This site on phosphohistidine phosphatase from Bacteroidia posed a problem of mixed chemistry. Aromatic and aliphatic side chains lay among charged groups and loops with exposed backbone, so a binder had to cover the greasy parts without stranding the polar ones. All structures and binding effects described here came from computation, not from experiment.

The target sequence was: MKRMIFVRHGKAEEHTGSNDDYLRSLTDKGKTVSEKMARVLKKKEKNPAVMVSSPAFRAYETAAIFARVLGYDPEKIILKESLYSPASLKSFSLITGELDEKTDTVIFFGHNPSFTEIPNLLSVTGCDVLPKSGIVCLSFLTDTWKDISRGKGSVEYFLKPDEII

The starting design, an 80-residue helical minibinder, was: MKKKELIRRAIGYMEAAIDADNDEEIKKFSKIGIKYLERVKGLSKIKNSVAEKIKKEIKKGDYENVKILLYYLKHLIKQQ

Backbone model:
Amino acid sequence: MKRMIFVRHGKAEEHTGSNDDYLRSLTDKGKTVSEKMARVLKKKEKNPAVMVSSPAFRAYETAAIFARVLGYDPEKIILKESLYSPASLKSFSLITGELDEKTDTVIFFGHNPSFTEIPNLLSVTGCDVLPKSGIVCLSFLTDTWKDISRGKGSVEYFLKPDEII
Amino acid sequence: MKKKELIRRAIGYMEAAIDADNDEEIKKFSKIGIKYLERVKGLSKIKNSVAEKIKKEIKKGDYENVKILLYYLKHLIKQQ
Repeated sequence: MKRMIFVRHGKAEEHTGSNDDYLRSLTDKGKTVSEKMARVLKKKEKNPAVMVSSPAFRAYETAAIFARVLGYDPEKIILKESLYSPASLKSFSLITGELDEKTDTVIFFGHNPSFTEIPNLLSVTGCDVLPKSGIVCLSFLTDTWKDISRGKGSVEYFLKPDEII
Repeated sequence: MKKKELIRRAIGYMEAAIDADNDEEIKKFSKIGIKYLERVKGLSKIKNSVAEKIKKEIKKGDYENVKILLYYLKHLIKQQ
């Protein structure tokens, strides 16, 4: 079984300059909510995962919080520029195509609209809009990352901060 | 000093700051690492901006954020 977990970055500070969107930090609330959501995820995910993040700092900062809570080495977080630009289904399939087949779970950190659109495309049933710090997990009945395609994923859980914490 | 050596030394001090157990060592090693990066000609605008964010977090005394930014800066440097 293969699992793709999508985490939308936490609430970030407002953009105040022409070239600083890439480096916007999480707000204090964004950090606190992300930490609480990471603790909820820790209870659901017991096995090793691979963490892949947009290189935008708000996504990386969210990933770093999850890494600390889950006991994941921050040195091992993988940055993929394709997750910062409008990420496509191809963007995700290229990333999963690089994973060791012994890896069963990948956790992505990134942005809407892609983090709402791509889980919807992959899922059998569709998904709601993913809120900031929200988490959606899709599972696929396959042993091979190459078999992941549109409409094949089951939504195992969809976690909204305002409904959980 | 060659660009590669400046970068290697900067990374070494950033790693020492990440591994440090107290705020004074985090601050000291972070500053040394940043000083080596500031000597690198042609360092990207993004990397320079992250170095400036680290200095601001040091002034605030937020050393947890300093470590997060050091990890992030290391990732950005290693992707080149």

From the binder's third helix, I46, V50 and K53 met the target loop around Y22 and L23. Its fourth helix ran from target K31 across F57 and Y60 to P74, E75 and L79.

For Y72L, predicted binding was far lower than for the starting design. The tyrosine, in the fourth helix, had packed against target L23, F57 and Y60 and hydrogen-bonded to the backbone of P55. The leucine variant could not be placed reliably, so its contacts were unknown, but leucine offers neither a broad ring nor a hydroxyl.

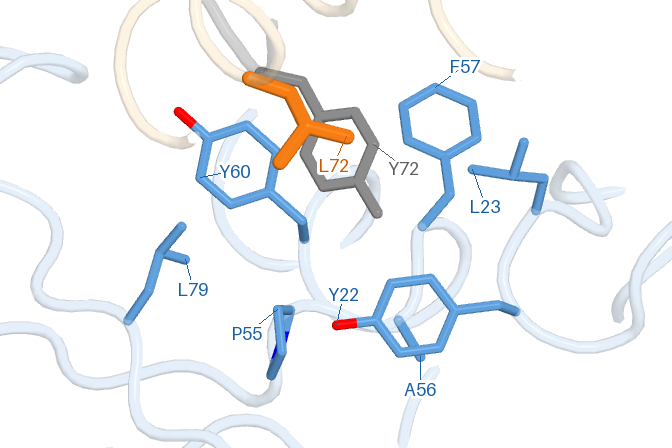
Y72L beside target L23, P55, F57 and Y60, with the old side chain gray, the new one orange and target residues blue. Dashes in these pictures mark polar contacts in a single prediction; the text counts only contacts that most of the models share.

With Y72F, the binder's engagement was predicted to be impaired, though less severely. Again no dependable pose emerged. Phenylalanine keeps the ring and drops the hydroxyl, which suggested that both the aromatic packing and the hydrogen bond to target P55 mattered.

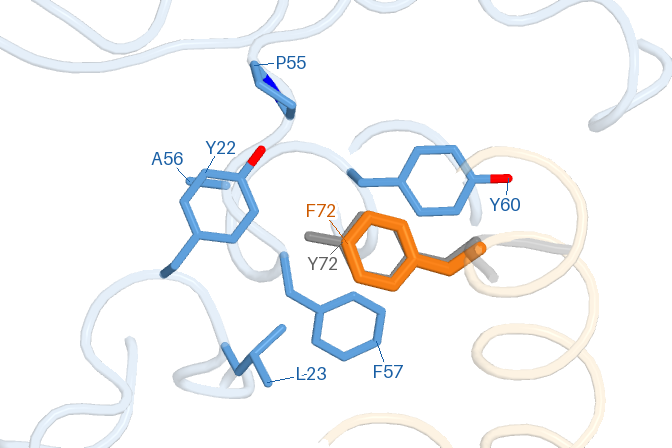
Y72F near target L23, P55, F57 and Y60.

The N65R variant, also built from the starting design, was modelled as a far stronger binder and became the best design so far. The asparagine, early in the fourth helix, had hydrogen-bonded to target K31. Arginine formed a salt bridge with target E61, hydrogen-bonded to the backbone of L26 and lay against S25 and F57. Its reach and charge apparently outweighed the cost of sitting near the positive K31. Elsewhere, binder I46 gained packing on target L23 and binder I68 on target Y60, while binder Q79 slipped off target L79 and binder E15 came near the like-charged target E75.

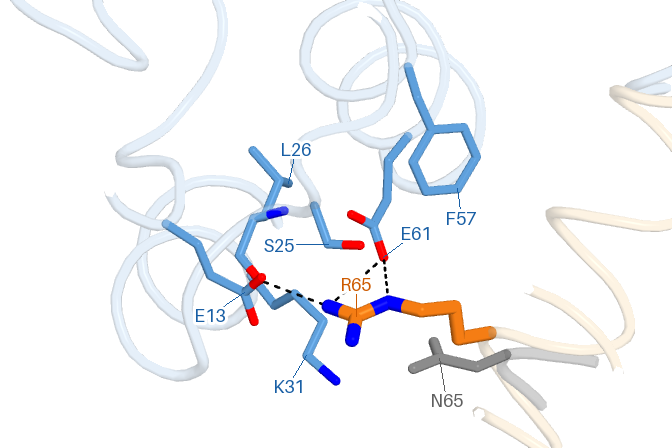
N65R among target S25, L26, K31, F57 and E61.

Introducing E64D left predicted binding intact, and it was not kept. The glutamate, in the fourth helix, had no stable target contact, and the shorter aspartate only grazed target R68. Binder R65 lost its packing on target S25 at no evident cost.

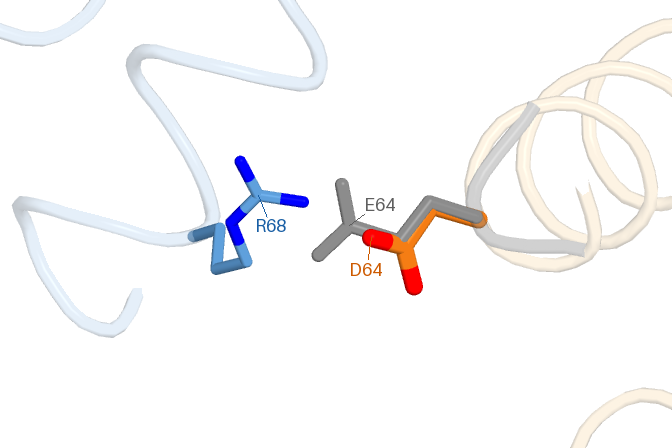
E64D near target R68.

For K45R, computed binding held steady, so the lysine stayed. This third-helix residue had brushed target N19, and arginine brushed D20 instead, without a salt bridge. Binder R65 again came away from target S25, suggesting that this packing was dispensable.

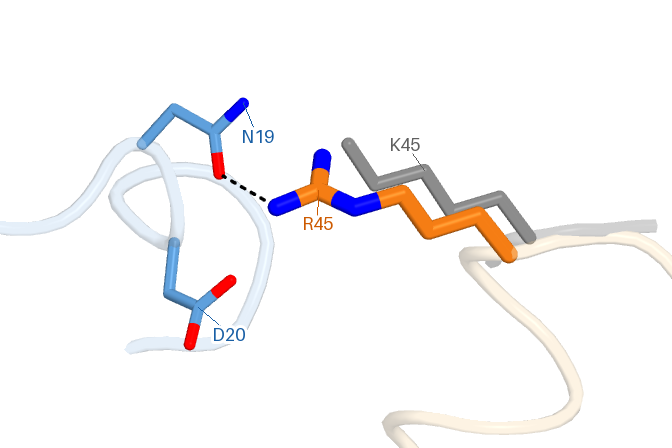
K45R near target N19 and D20.

With K31L/S49R, engagement was expected to be preserved, and the pair was set aside. Binder position 31, in the second helix, made no lasting contact as either residue. In the third helix, S49 had skimmed target L23, whereas arginine packed against N19 with no apparent net benefit.

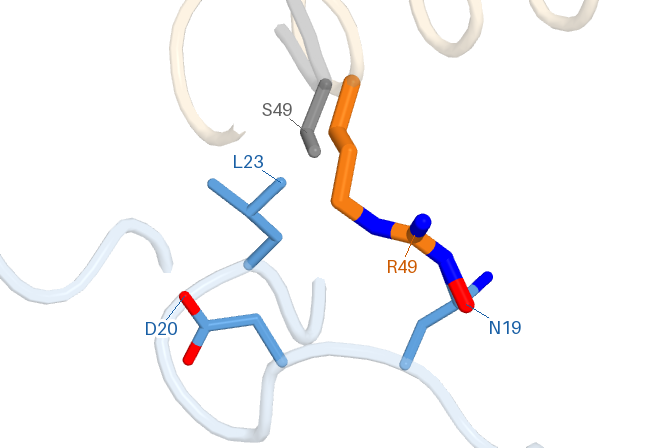
S49R near target N19, D20 and L23.

The Y71P variant was modelled as a far weaker binder than the best design so far. The tyrosine had rested on target P74 and E75, while proline made only glancing contact with Y60 and E75. Binder H75 also lost a hydrogen bond to target Y60, and binder R65 its packing on target S25. Proline lacks the amide hydrogen that a helix needs, so distortion of the fourth helix may have compounded the loss of the ring.

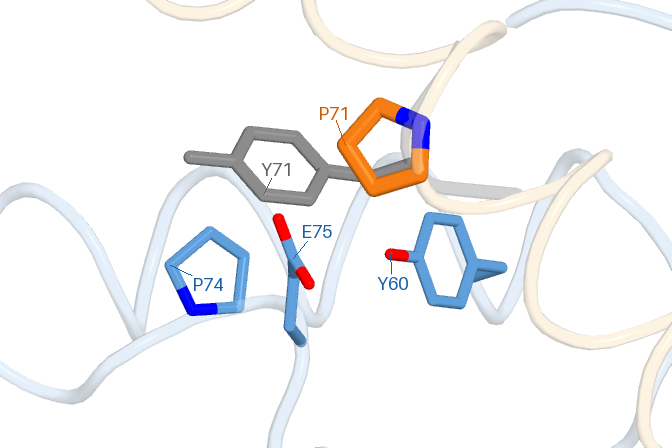
Y71P near target Y60, P74 and E75.

Introducing K74L left modelled binding about the same, and the lysine was retained. Its salt bridge from the fourth helix to target E75 disappeared, and leucine made no stable contact in its place. Exposed salt bridges often contribute little because water competes for both charges, which may have applied here.

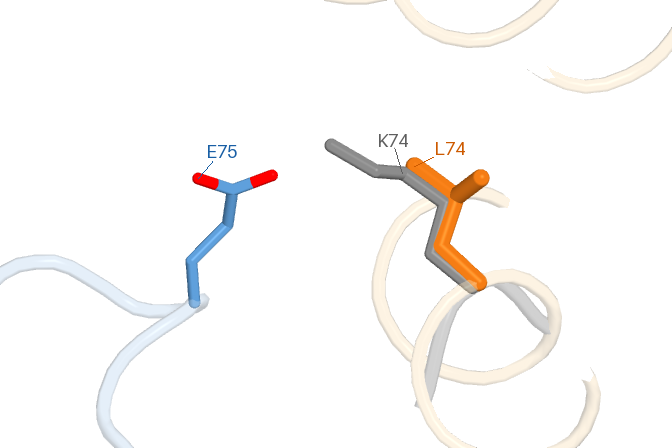
K74L near target E75.

For L70A/H75V, predicted binding was higher, and this became the best design so far. Both positions lay in the fourth helix, but 70 had no stable target contact before or after. H75 had packed on target Y60, E75 and L79 and hydrogen-bonded to Y60 and the backbone of P74. Valine kept only the packing on E75 and L79.

Around it, binder K74 gained packing on target E75, binder Q79 hydrogen-bonded to the backbone of target I77, and binder E15 no longer lay close to target E75. A smaller residue at 75 may have let the helix end settle better, but neither mutation was tested alone, so the credit belonged to the pair.

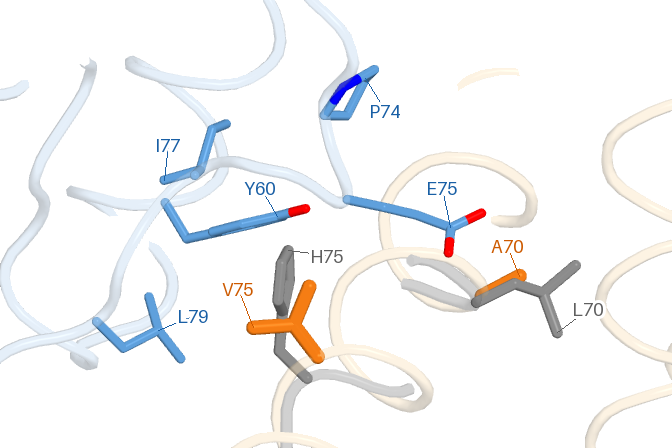
L70A/H75V with target Y60, P74, E75, I77 and L79.

With A16K added, engagement was predicted to be enhanced, making this the best design so far. Neither alanine nor lysine at this first-helix position held a contact with the target, so the contacts did not explain the gain.

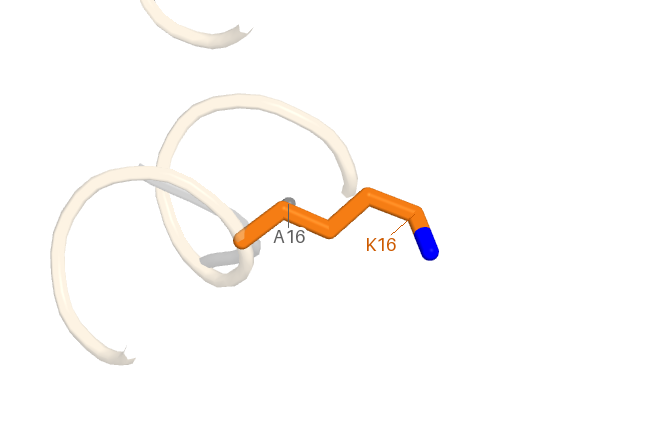
A16K, with no target residue close enough to be drawn.

The K67I/K74L variant was computed to be a weaker binder than the best design so far. Position 67, in the fourth helix, had no stable target contact either way. Leucine at 74 kept the packing on target E75 but lost the salt bridge, while binder R8 and K78 formed their own with that glutamate. K74L alone had been neutral in an earlier background, so the decline could have reflected K67I, the combination or a greater reliance on K74 by this stage.

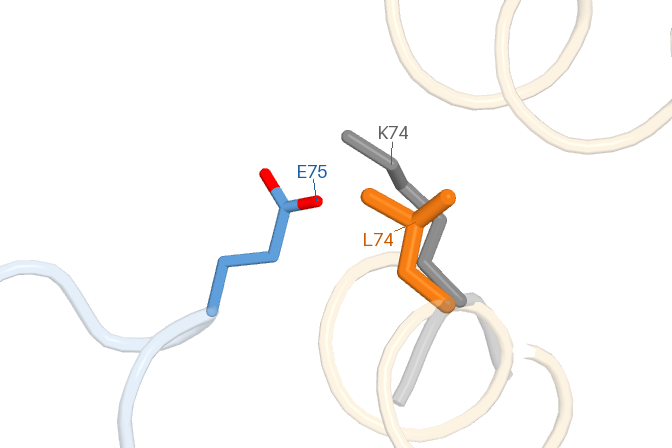
K74L, from K67I/K74L, beside target E75.

Introducing E25D/E64D left expected binding intact, and neither was adopted. Binder position 25, in the second helix, stayed out of contact, and shortening binder E64 removed only a faint touch on target R68. Both swaps conserved charge at positions that had little to do with the target.

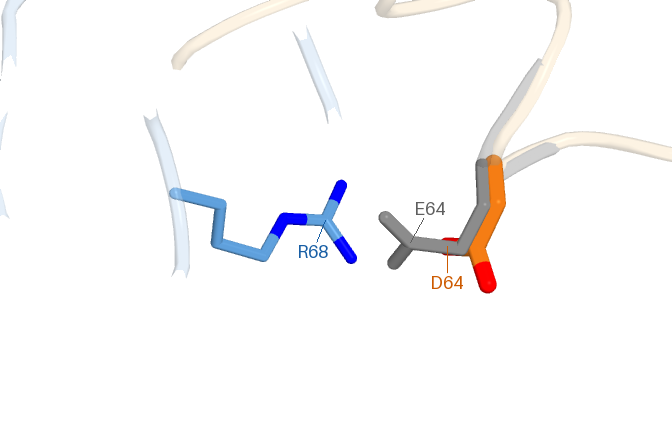
E64D, from E25D/E64D, near target R68.

For S49R alone, predicted binding was steady, so the serine remained. Arginine traded a light touch on target L23 for packing on N19 and a hydrogen bond to its backbone. The cost of ordering a long, flexible side chain at the edge of the site may have cancelled the benefit.

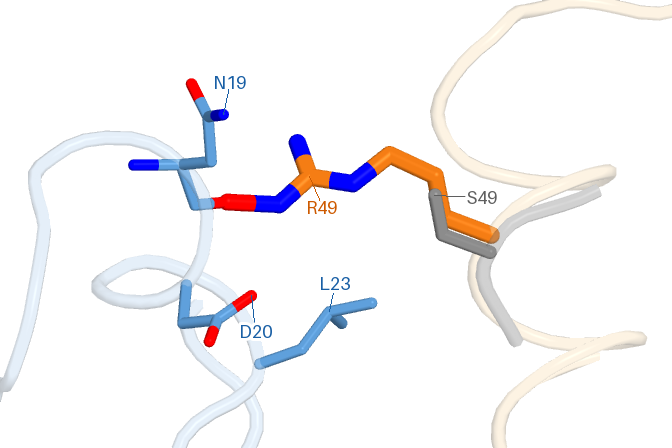
S49R beside target N19, D20 and L23.

With N48A/Y63F, engagement was predicted to be preserved, and the pair was not carried forward. Each mutation removed a polar group, from the third and fourth helices respectively, but neither position engaged the target before or after.

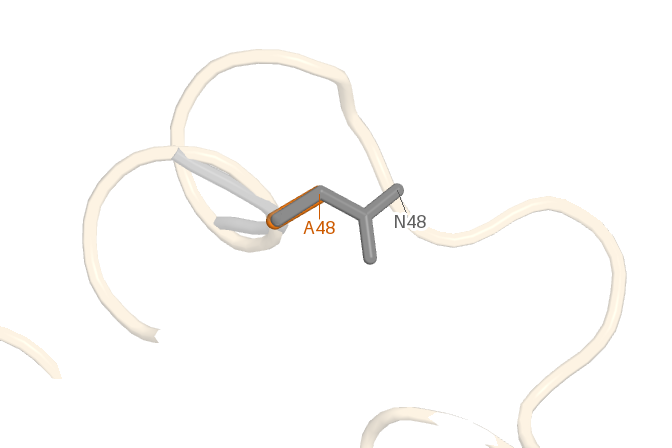
N48A, from N48A/Y63F, with no target residue near enough to be drawn.

The K53L/Y71N variant was modelled as a weaker binder than the best design so far. K53, in the third helix, had laid its aliphatic stem on target L23 and F57 and hydrogen-bonded to S25 and the L23 backbone. Leucine, with no polar tip, merely grazed L23. Y71 had covered target Y60, P74 and E75, which the small asparagine scarcely reached. Either loss could have caused the decline.

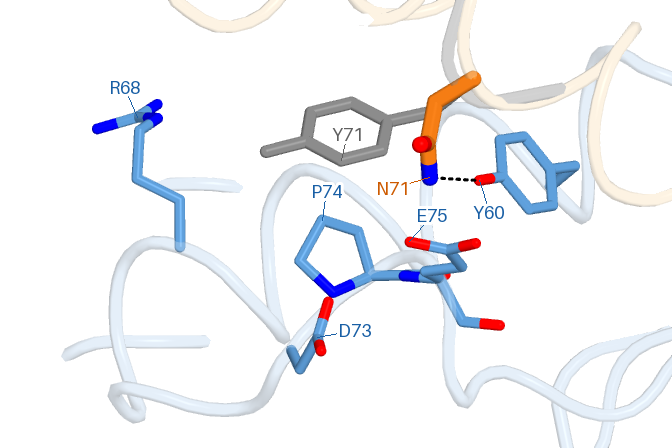
Y71N, from K53L/Y71N, near target Y60, P74 and E75.

Introducing Y72L/Q79R lowered predicted binding sharply. Leucine packed on target F57, Y60 and L79 but lacked the tyrosine's contact with L23 and its hydrogen bond to P55. Near the binder's C terminus, arginine packed on target L79, replacing the glutamine's hydrogen bonds to the backbone of I77 and L79. Binder I46 and V50 also came off target L23, although binder K78 gained a salt bridge with target E75. The earlier result for Y72L alone made it the likelier cause, without clearing Q79R.

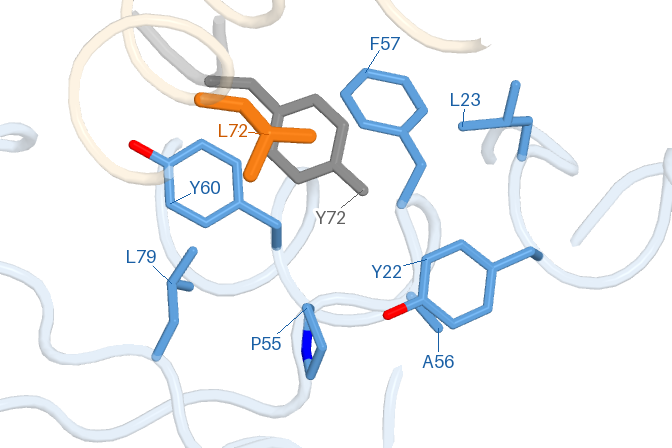
Y72L, from Y72L/Q79R, among target L23, P55, F57, Y60 and L79.

For R9K, computed binding was steady, and it was not kept. The swap preserved a positive charge in the first helix, where neither side chain had a stable target contact.

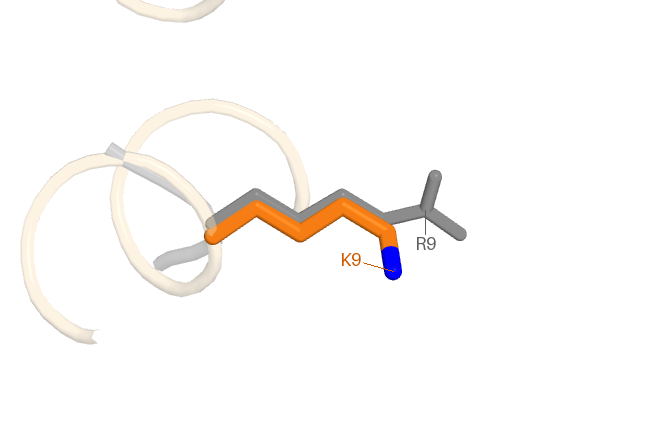
R9K, with no target residue within drawing range.

The best design overall carried A16K/N65R/L70A/H75V. It was predicted to bind far better than the starting design, with a confidently modelled interface.

Its sequence was: MKKKELIRRAIGYMEKAIDADNDEEIKKFSKIGIKYLERVKGLSKIKNSVAEKIKKEIKKGDYERVKILAYYLKVLIKQQ

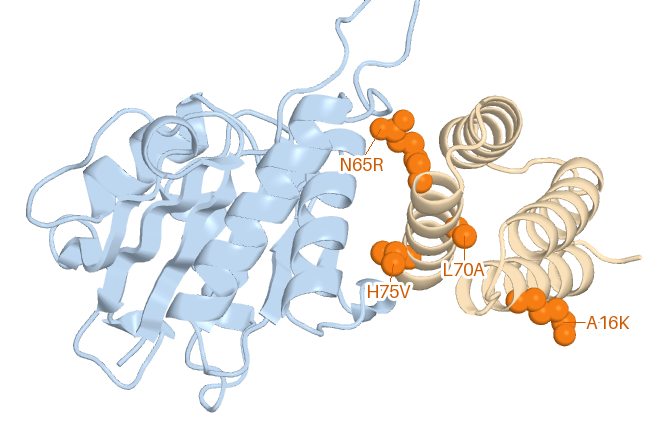
The final complex, with the target pale blue, the binder pale orange and the side chains that differ from the start as orange spheres.

The predictions favored a hydrophobic center with polar groups placed to meet the target's backbone and charges. At binder position 72 they favored tyrosine, covering target L23, F57 and Y60 while bonding to the backbone of P55. At 65 they favored arginine, long enough to reach target E61 and the L26 backbone. Binder I46, V50, I68 and L69 supplied the surrounding nonpolar packing, though they were never varied.

The favored design also kept a long, polar-tipped lysine at 53 and a broad aromatic ring at 71. Toward the end of the fourth helix it had lysine at 74 against target E75, a compact valine at 75 against target L79, and glutamine at 79 bonding to the target backbone. Support for 53, 75 and 79 came only from paired mutations, and that for 74 was mixed. The predictions argued against leucine or phenylalanine at 72, proline at 71, and shrinking 53 and 71 together, and they showed no reward for the substitutions tried at peripheral positions 45, 49 and 64.